# Swaps in a minibinder against a C2H2-type domain-containing protein

Target, from Microbacteriaceae: MADPLADFLSGDPQRIWQASWDIIGTRDKNVLEHLRPALPAIERATANIELGGMIFSNRDALVHALDKVQNYRAWKCWCDDYRRLLAFDPTREEERGHVRMLTQDRSGWPVTYECECTICGREFHVDEGEHHARWWQWTPR

Starting binder, 63 residues: MKKELKEKLKELFKANPKEYSPGPSPKINEKGIDKLKNLFKPFGVSKEEFIKIVFEALDEVQR

Backbone model:
């Protein structure tokens, strides 16, 4: 991720889309702090751009990325993001080292997980839903 | 036929990730799905079955 601000301001739907997902996934505080004062410019530059997305609107990714930048605070743990999105698969987050899987219950519906953040120790209950695709609702304990 | 449809969708999705990526929520683009179904209407599947196959294909591409 070389320069997400330039990507957001580019007018190029491909660059804006990629930057949006890069920001959703980032744990680089300097990137988020750099982008925050530029939020009004980013919103103006992207407001009239057709971002595409045949199955899911790519504007939703942009909106979530900008919301993350707006709400970022240096004292908050990265796991605070889990309650803001439905895209965080607890199995993938464990593979990435971000959480420790405490339990997994596949015996009923919904499938549920109990996870612990590896940075701050906060525990989450996670409900896995399935409506066309899988999604995960993270609830802090 | 449904297996063949799924494989063709997977190849399309791999070729243009921006247009066929998962979103951050389960909210779908209904108009986009309708357009996609029209491209594959010779397979003759119902809208419900088409959506099911689309999401199976999308899941398999992302894994």
């Amino acid at each position: 991720m070389a320069d997400p601000l330039a990507d957001f301001l580019s007018g190029d739907p491909q660059r804006i889309w990629q930057a949006s997902w890069d920001i959703i996934g980032t744990r680089d505080k300097n990137v988020l702090e750099h982008l925050r004062p530029a939020l009004p410019a980013i919103e103006r530059a992207t407001a009239n751009i057709e971002l595409g997305g045949m199955i899911f609107s790519n504007r939703d990714a942009l909106v979530h990325a900008l919301d993350k930048v707006q709400n970022y605070r240096a004292w908050k743990c990265w796991c605070d993001d889990y309650r803001r999105l439905l895209a965080f698969d607890p199995t993938r987050e464990e593979e990435r080292g971000h959480v420790r899987m405490l339990t997994q219950d596949r015996s009923g519906w919904p499938v549920t997980y109990e996870c612990e953040c590896t940075i701050c120790g906060r525990e989450f209950h996670v409900d896995e839903g399935e409506h066309h695709a899988r999604w995960w609702q993270w609830t802090p304990r | 036929m449904k297996k063949e449809l799924k494989e063709k969708l997977k190849e399309l999705f791999k070729a243009n990730p921006k247009e066929y990526s998962p979103g951050p929520s389960p909210k779908i683009n209904e108009k986009g799905i309708d357009k996609l179904k029209n491209l594959f209407k010779p397979f003759g599947v119902s809208k419900e079955e088409f959506i099911k196959i689309v999401f199976e294909a999308l899941d398999e591409v992302q894994r």

A long binder loop runs past the target's Trp17 and Trp21, alongside its Gly53–Phe56 loop, and out to its Asp60, Leu86 and His132. The binder's helices meet target Ile55, and the third also reaches target Arg134. All structures and binding effects here are model predictions, and experiments might show something different.

## Trial 1: G23N/P24S/P26K/G32A

With G23N/P24S/P26K/G32A, the modelled interaction gets much weaker, and the binder cannot be placed reliably. Its Pro24 had rested against target Trp21, Asp60, Ala61 and His64, and its Pro26 against Leu86 and Trp135. Replacing two prolines and two glycines may upset the backbone's shape. The starting design remains the current lead.

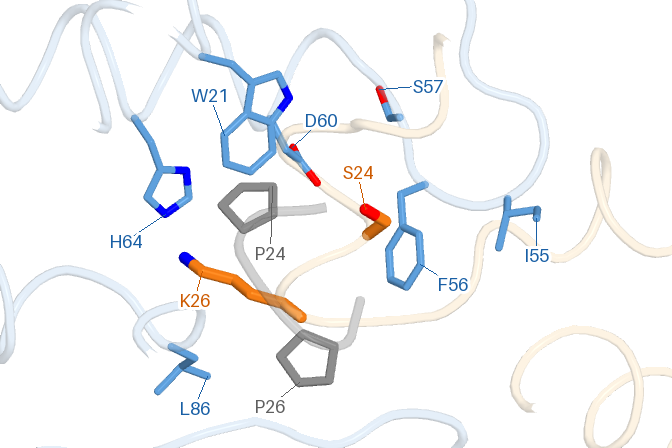
P24S and P26K overlaid on the earlier pose near target Trp21, Asp60, His64 and Leu86, with old side chains gray, new ones orange and target residues blue. In every panel, a dashed line is a polar contact in that particular model; the description keeps to bonds found in a majority of the models.

## Trial 2: K18F

K18F is predicted to be very helpful. Like the lysine, binder Phe18 lies against target Pro13, Gln14 and Trp17 and keeps a backbone hydrogen bond to Asn58. It gives up a hydrogen bond to the Leu51 backbone and adds contact with Gly52. A flat, nonpolar ring probably covers this proline and tryptophan surface better than a flexible, charged chain. The variant becomes the current lead.

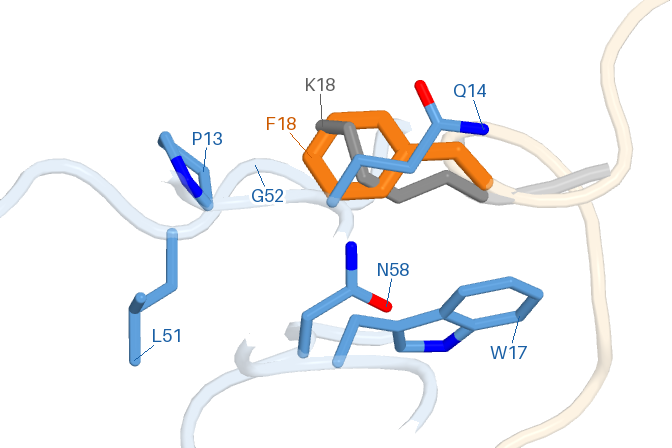
K18F with target Pro13, Gln14, Trp17, Gly52 and Asn58.

## Trial 3: N29D/V54S/F55N

N29D/V54S/F55N weakens the modelled interaction sharply, leaving the pose uncertain. Binder Asn29 had hydrogen-bonded to the target's Gly53 backbone, a role aspartate cannot fill because it has no donor. Binder Phe55 had covered target Ile55, Phe56 and His132, which a small polar residue probably does poorly. The swaps are dropped.

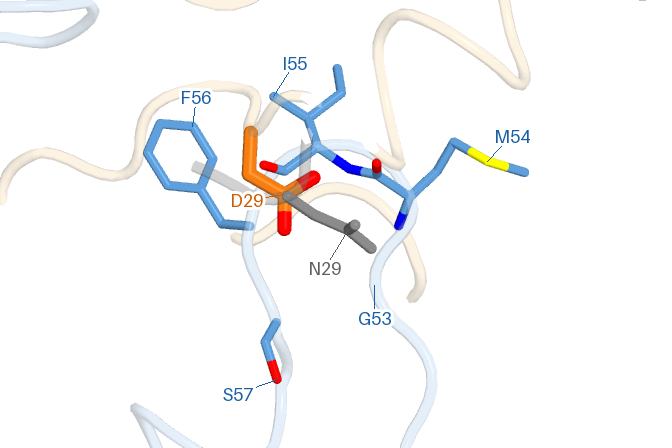
N29D overlaid on the earlier pose beside target Gly53, Met54 and Ile55.

## Trial 4: P17V/K27Y/G32L

P17V/K27Y/G32L is predicted to be very harmful and is discarded. No dependable pose emerges. The original residues only grazed target Trp17, Phe56 and Met54, respectively, so lost contacts explain little. Crowding where leucine replaces glycine is one possibility.

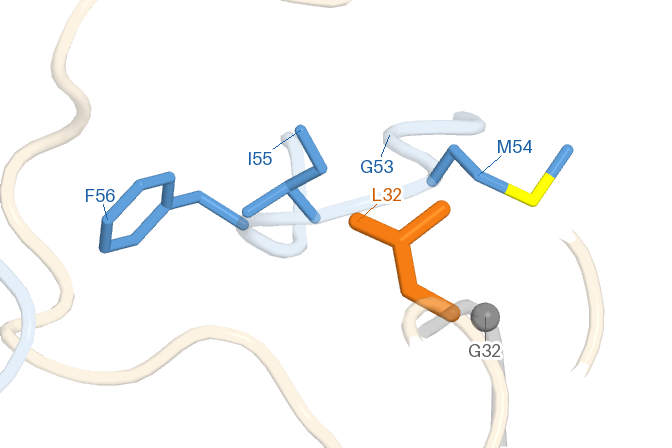
G32L overlaid on the earlier pose near target Met54 and Ile55.

## Trial 5: F18Q/P26M/R63D

The modelled interaction is far weaker with F18Q/P26M/R63D, so the current lead stands. Binder Gln18 still touches target Gln14 and Trp17 but loses Pro13, Gly52 and the bond to Asn58. Binder Met26 adds contact with target Phe56 and Ala133, while Asp63 makes no lasting contact. Losing the ring at 18 is the likeliest cause, given trial 2.

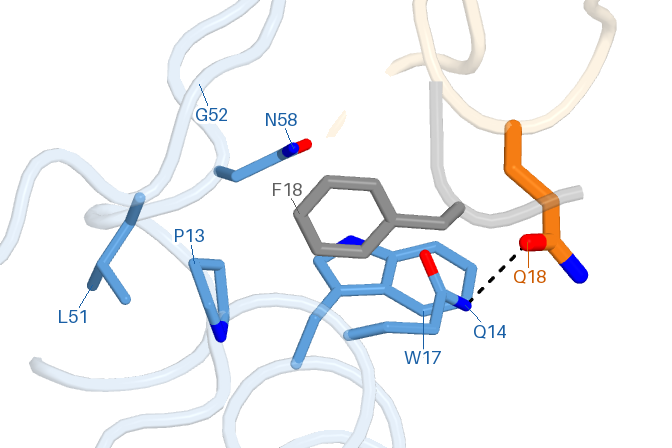
F18Q with target Pro13, Gln14, Trp17 and Gly52.

## Trial 6: A15S/Y20F/P26D/L58I

A15S/Y20F/P26D/L58I makes the modelled interaction stronger. Binder Asp26 trades proline's contacts with target Leu86 and Trp135 for a hydrogen bond to His132, a natural partner for a carboxylate. Binder Ile58 reaches target Phe56 as well as Ile55, Phe20 stays on Met54 and Ile55, and Ser15 is off the interface. No single swap can be credited, and all four enter the current lead.

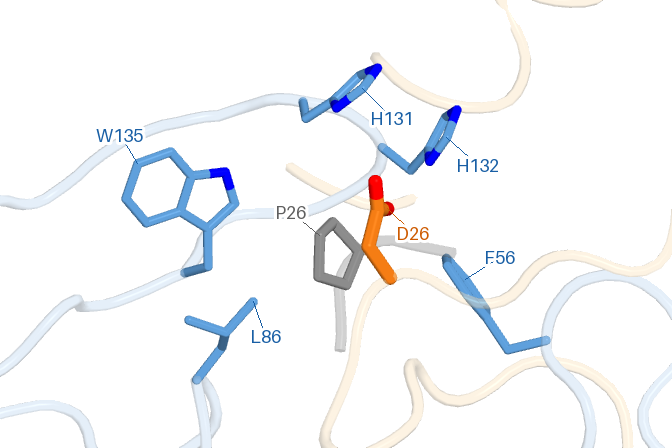
P26D with target Leu86, His132 and Trp135.

## Trial 7: P17I/E19W/D26L/D59E

P17I/E19W/D26L/D59E is predicted to do substantial harm, and the binder's position becomes unclear. Binder Glu19 had hydrogen-bonded to the backbone of target Gly53 and Met54, and Asp26 to His132. Greasy replacements probably suit these polar roles badly. None of the swaps is kept.

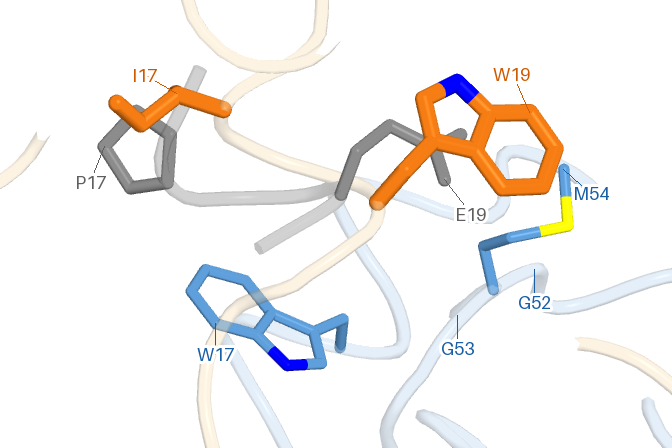
E19W and P17I overlaid on the earlier pose near target Trp17, Gly53 and Met54.

## Trial 8: S25T/K37Y/D59E

S25T/K37Y/D59E is predicted to be helpful. Binder Thr25 preserves serine's side-chain and backbone hydrogen bonds to target Asp60, and Tyr37 has no steady target contact. Binder Glu59 loses the salt bridge to target Arg134 and instead lies against Ala133 and the like-charged Glu130. Elsewhere, binder Ile33 gains a backbone bond to target Met54, and binder Val54 and Gln62 settle against Ile55 and Ala133, respectively. A closer overall fit may explain the gain. This variant is now the current lead.

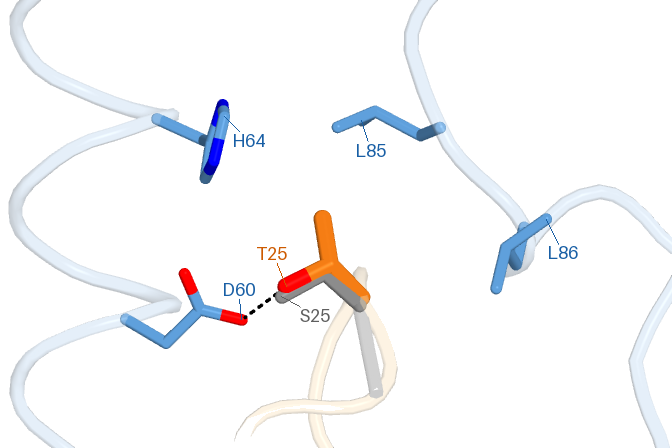
S25T with target Asp60, His64 and Leu86.

## Trial 9: K27M/I28K/E59Q/R63F

K27M/I28K/E59Q/R63F is predicted to be harmless but brings no clear gain. Binder Gln59 hydrogen-bonds to the backbone of target Glu130 and His131, Lys28 bonds to His132, and Met27 keeps its backbone bond to Ser57. Phe63 finds no steady partner. Losses elsewhere, including binder Asn29's packing against target Ile55, may offset the new bonds. The current lead is unchanged.

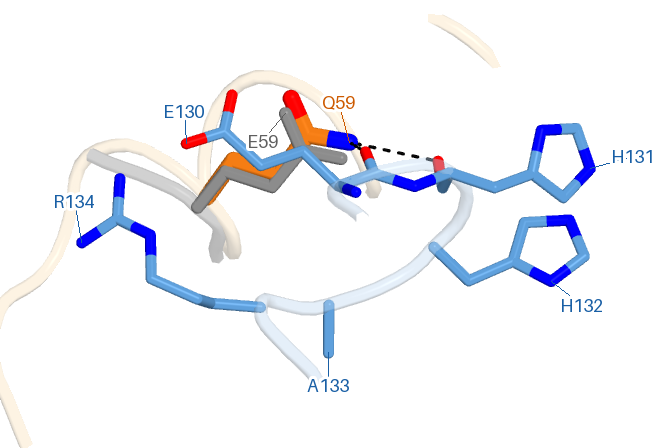
E59Q with target Glu130, His131 and Ala133.

## Trial 10: P17E/F18Y/E19A/F20D

Under P17E/F18Y/E19A/F20D, the modelled interaction weakens greatly and no trustworthy pose remains. Alanine cannot make binder Glu19's side-chain hydrogen bonds, and aspartate puts a charge where Phe20 covered target Met54 and Ile55. The effect of tyrosine at 18 cannot be separated out, and the set is dropped.

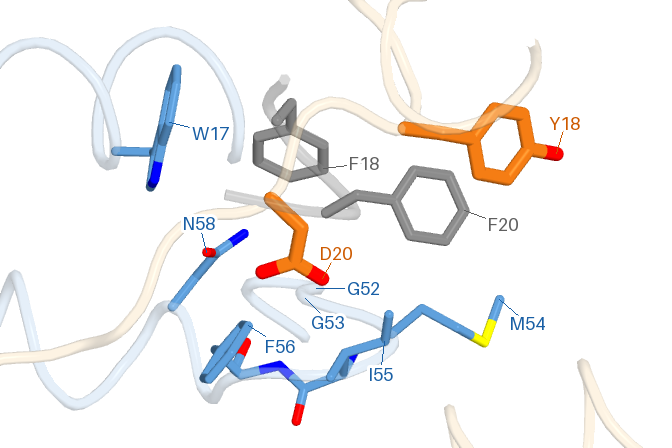
F18Y and F20D overlaid on the earlier pose near target Trp17, Met54 and Ile55.

## Trial 11: F20L/S21V/F55L/E59K

F20L/S21V/F55L/E59K is predicted to be severely harmful and is set aside. The binder has no well-defined placement. Its Phe20 and Phe55 both touched target Ile55, and two leucines may be too small to replace them. Binder Lys59 could in principle complement target Glu130, but does not rescue the combination.

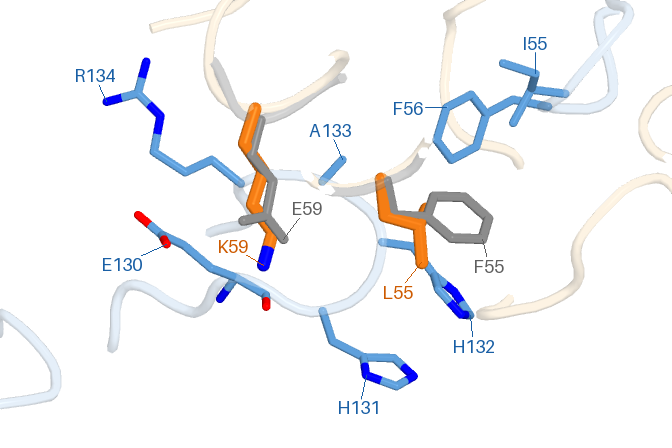
E59K and F55L overlaid on the earlier pose near target Ile55, Phe56, Glu130 and His132.

## Trial 12: R63E

R63E leaves the modelled interaction about the same. The binder's last residue no longer puts a positive charge beside target Arg134, but the glutamate only brushes it. A chain end is probably too mobile for its charge to matter much. The current lead keeps Arg63.

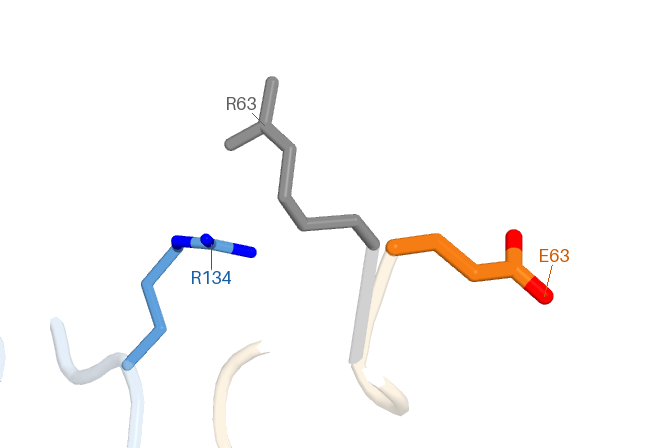
R63E with target Arg134.

## Trial 13: S21F

With S21F, the modelled interaction gets weaker. Serine only skimmed target Trp17 and Phe56, whereas the ring presses against Trp17 and Trp21. Meanwhile binder Pro24 loses target His64, Lys27 loses its backbone bond to Ser57, and Asn29 loses Met54. The added bulk seems to displace the rest of the loop, so Ser21 stays.

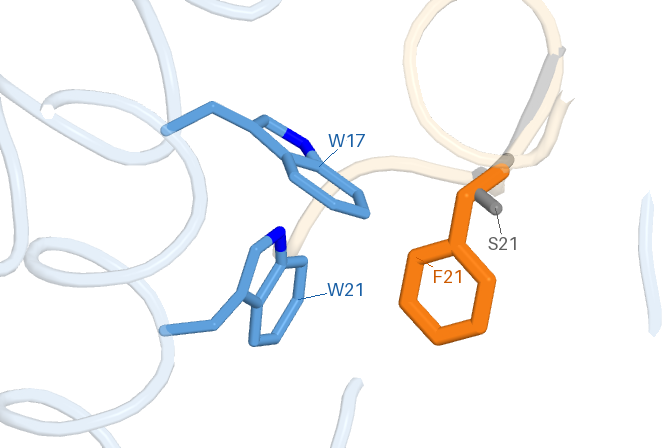
S21F with target Trp17 and Trp21.

## Trial 14: S21I/T25L/K27Y/Q62W

S21I/T25L/K27Y/Q62W is predicted to be very harmful. Binder Ile21 gains contact with target Trp17, and Leu25 with His64 and Leu86. However, hydrogen bonds disappear from binder positions 25, 27 and 62 to target Asp60, Ser57 and Arg134, respectively. The new nonpolar contacts apparently cannot replace them, and the current lead holds.

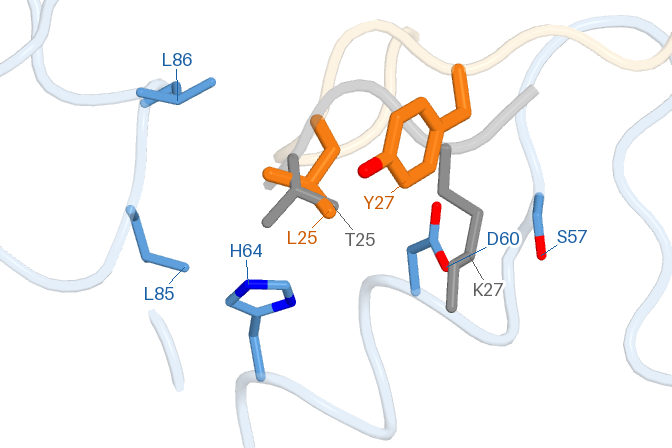
T25L and K27Y with target Ser57, Asp60, His64 and Leu86.

## Trial 15: N29S

The modelled interaction weakens with N29S. Binder Ser29 keeps the backbone pairing and contact with target Ile55, but loses the hydrogen bond to Gly53 and contact with Met54. Serine is probably too short to span the gap as the amide does. Asn29 is retained.

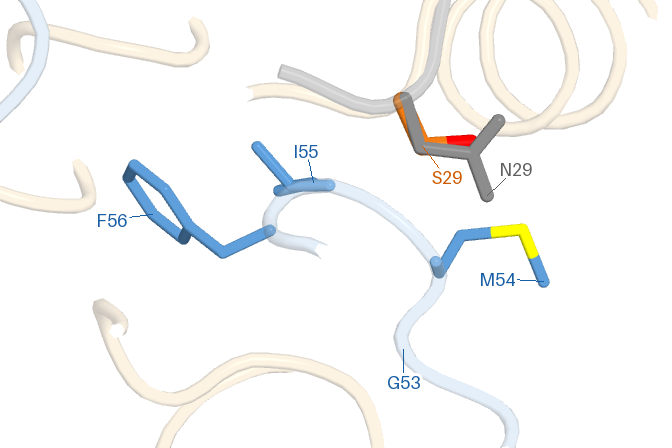
N29S with target Gly53, Met54 and Ile55.

## Trial 16: F20Y/P24L/I58T

F20Y/P24L/I58T gives a much weaker modelled interaction and is not kept. Binder Leu24 still meets target Trp21, Ile24, Ala61 and His64, but loses Asp60, Leu85 and the backbone bond to Leu86. Binder Thr58 scarcely reaches target Ile55 and Phe56, while Tyr20 keeps its predecessor's partners. Binder Ser21 gains hydrogen bonds to both target tryptophans as Glu19 loses bonds to Gly53 and Met54, suggesting that the loop has shifted.

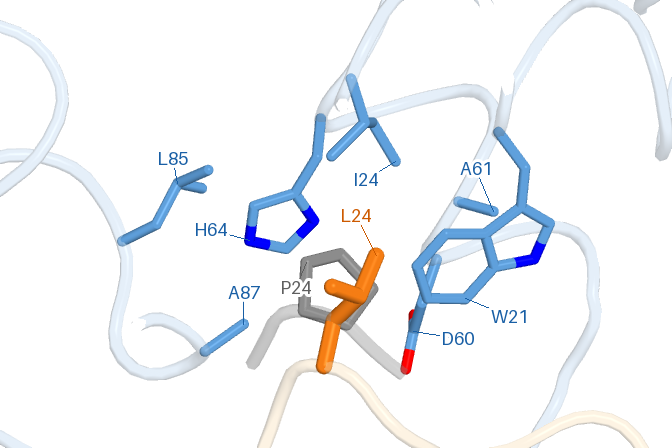
P24L with target Trp21, Ile24, Asp60, His64 and Leu85.

## Trial 17: P17Y/F18K/E19N/F20Y

For P17Y/F18K/E19N/F20Y, the predicted harm is large and the pose is unresolved. Two swaps restore starting residues, one of them undoing the helpful ring against target Trp17. Binder Asn19 may also be too short to reproduce glutamate's bonds to target Gly53 and Met54. The current lead stays.

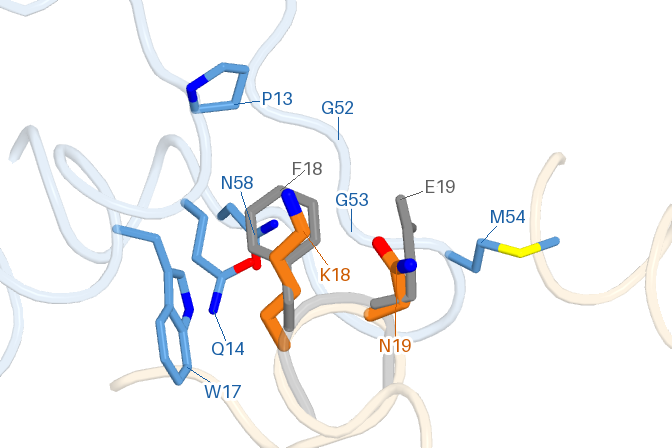
F18K and E19N overlaid on the earlier pose near target Trp17, Gly53 and Met54.

## Trial 18: E19S/F20W/S21K/P24M

E19S/F20W/S21K/P24M greatly weakens the modelled interaction and is rejected. The binder has no convincing placement. The swaps shorten its hydrogen-bonding residue at 19, enlarge 20 and 21, and remove the proline seated against target Trp21 and His64. Any of these could contribute.

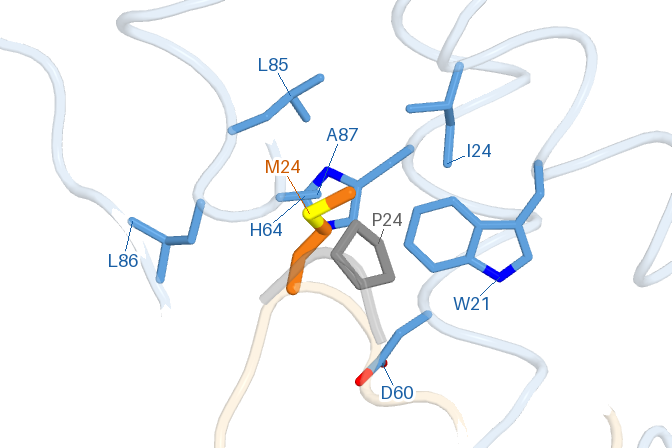
P24M overlaid on the earlier pose near target Trp21, His64 and Leu86.

## The final design

The best design comes from trial 8 and carries A15S/K18F/Y20F/S25T/P26D/K37Y/L58I/D59E. Its modelled interaction is far stronger than the starting design's, and its interface is predicted with confidence.

Final sequence: MKKELKEKLKELFKSNPFEFSPGPTDKINEKGIDKLYNLFKPFGVSKEEFIKIVFEAIEEVQR

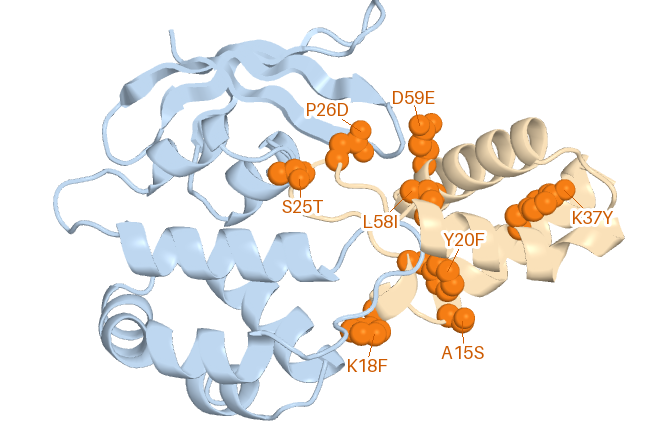
The final complex, with the target pale blue, the binder pale orange and side chains that differ from the start as orange spheres.

## What this target wants from a binder

Single swaps give the clearest guidance. The predictions favor phenylalanine at binder position 18 against target Pro13 and Trp17, a small residue at 21, and asparagine at 29 to reach the target's Gly53 backbone.

Evidence from combined swaps is less direct. It favors nonpolar cover for target Ile55 and Phe56, supplied by binder Phe20, Phe55 and Ile58, and proline at 24 against target Trp21 and His64. It also favors hydrogen-bonding side chains along the binder loop: Glu19 for the target's Gly53–Met54 backbone, a hydroxyl at 25 for Asp60, and Asp26 for His132.

The predictions argue against bulk at 21, shortening Asn29, and trading the loop's hydrogen bonds for greasy contacts. Every variant that replaces Glu19 or Pro24 is predicted to bind far more weakly, though always alongside other swaps. Charge at binder position 63 appears to matter little.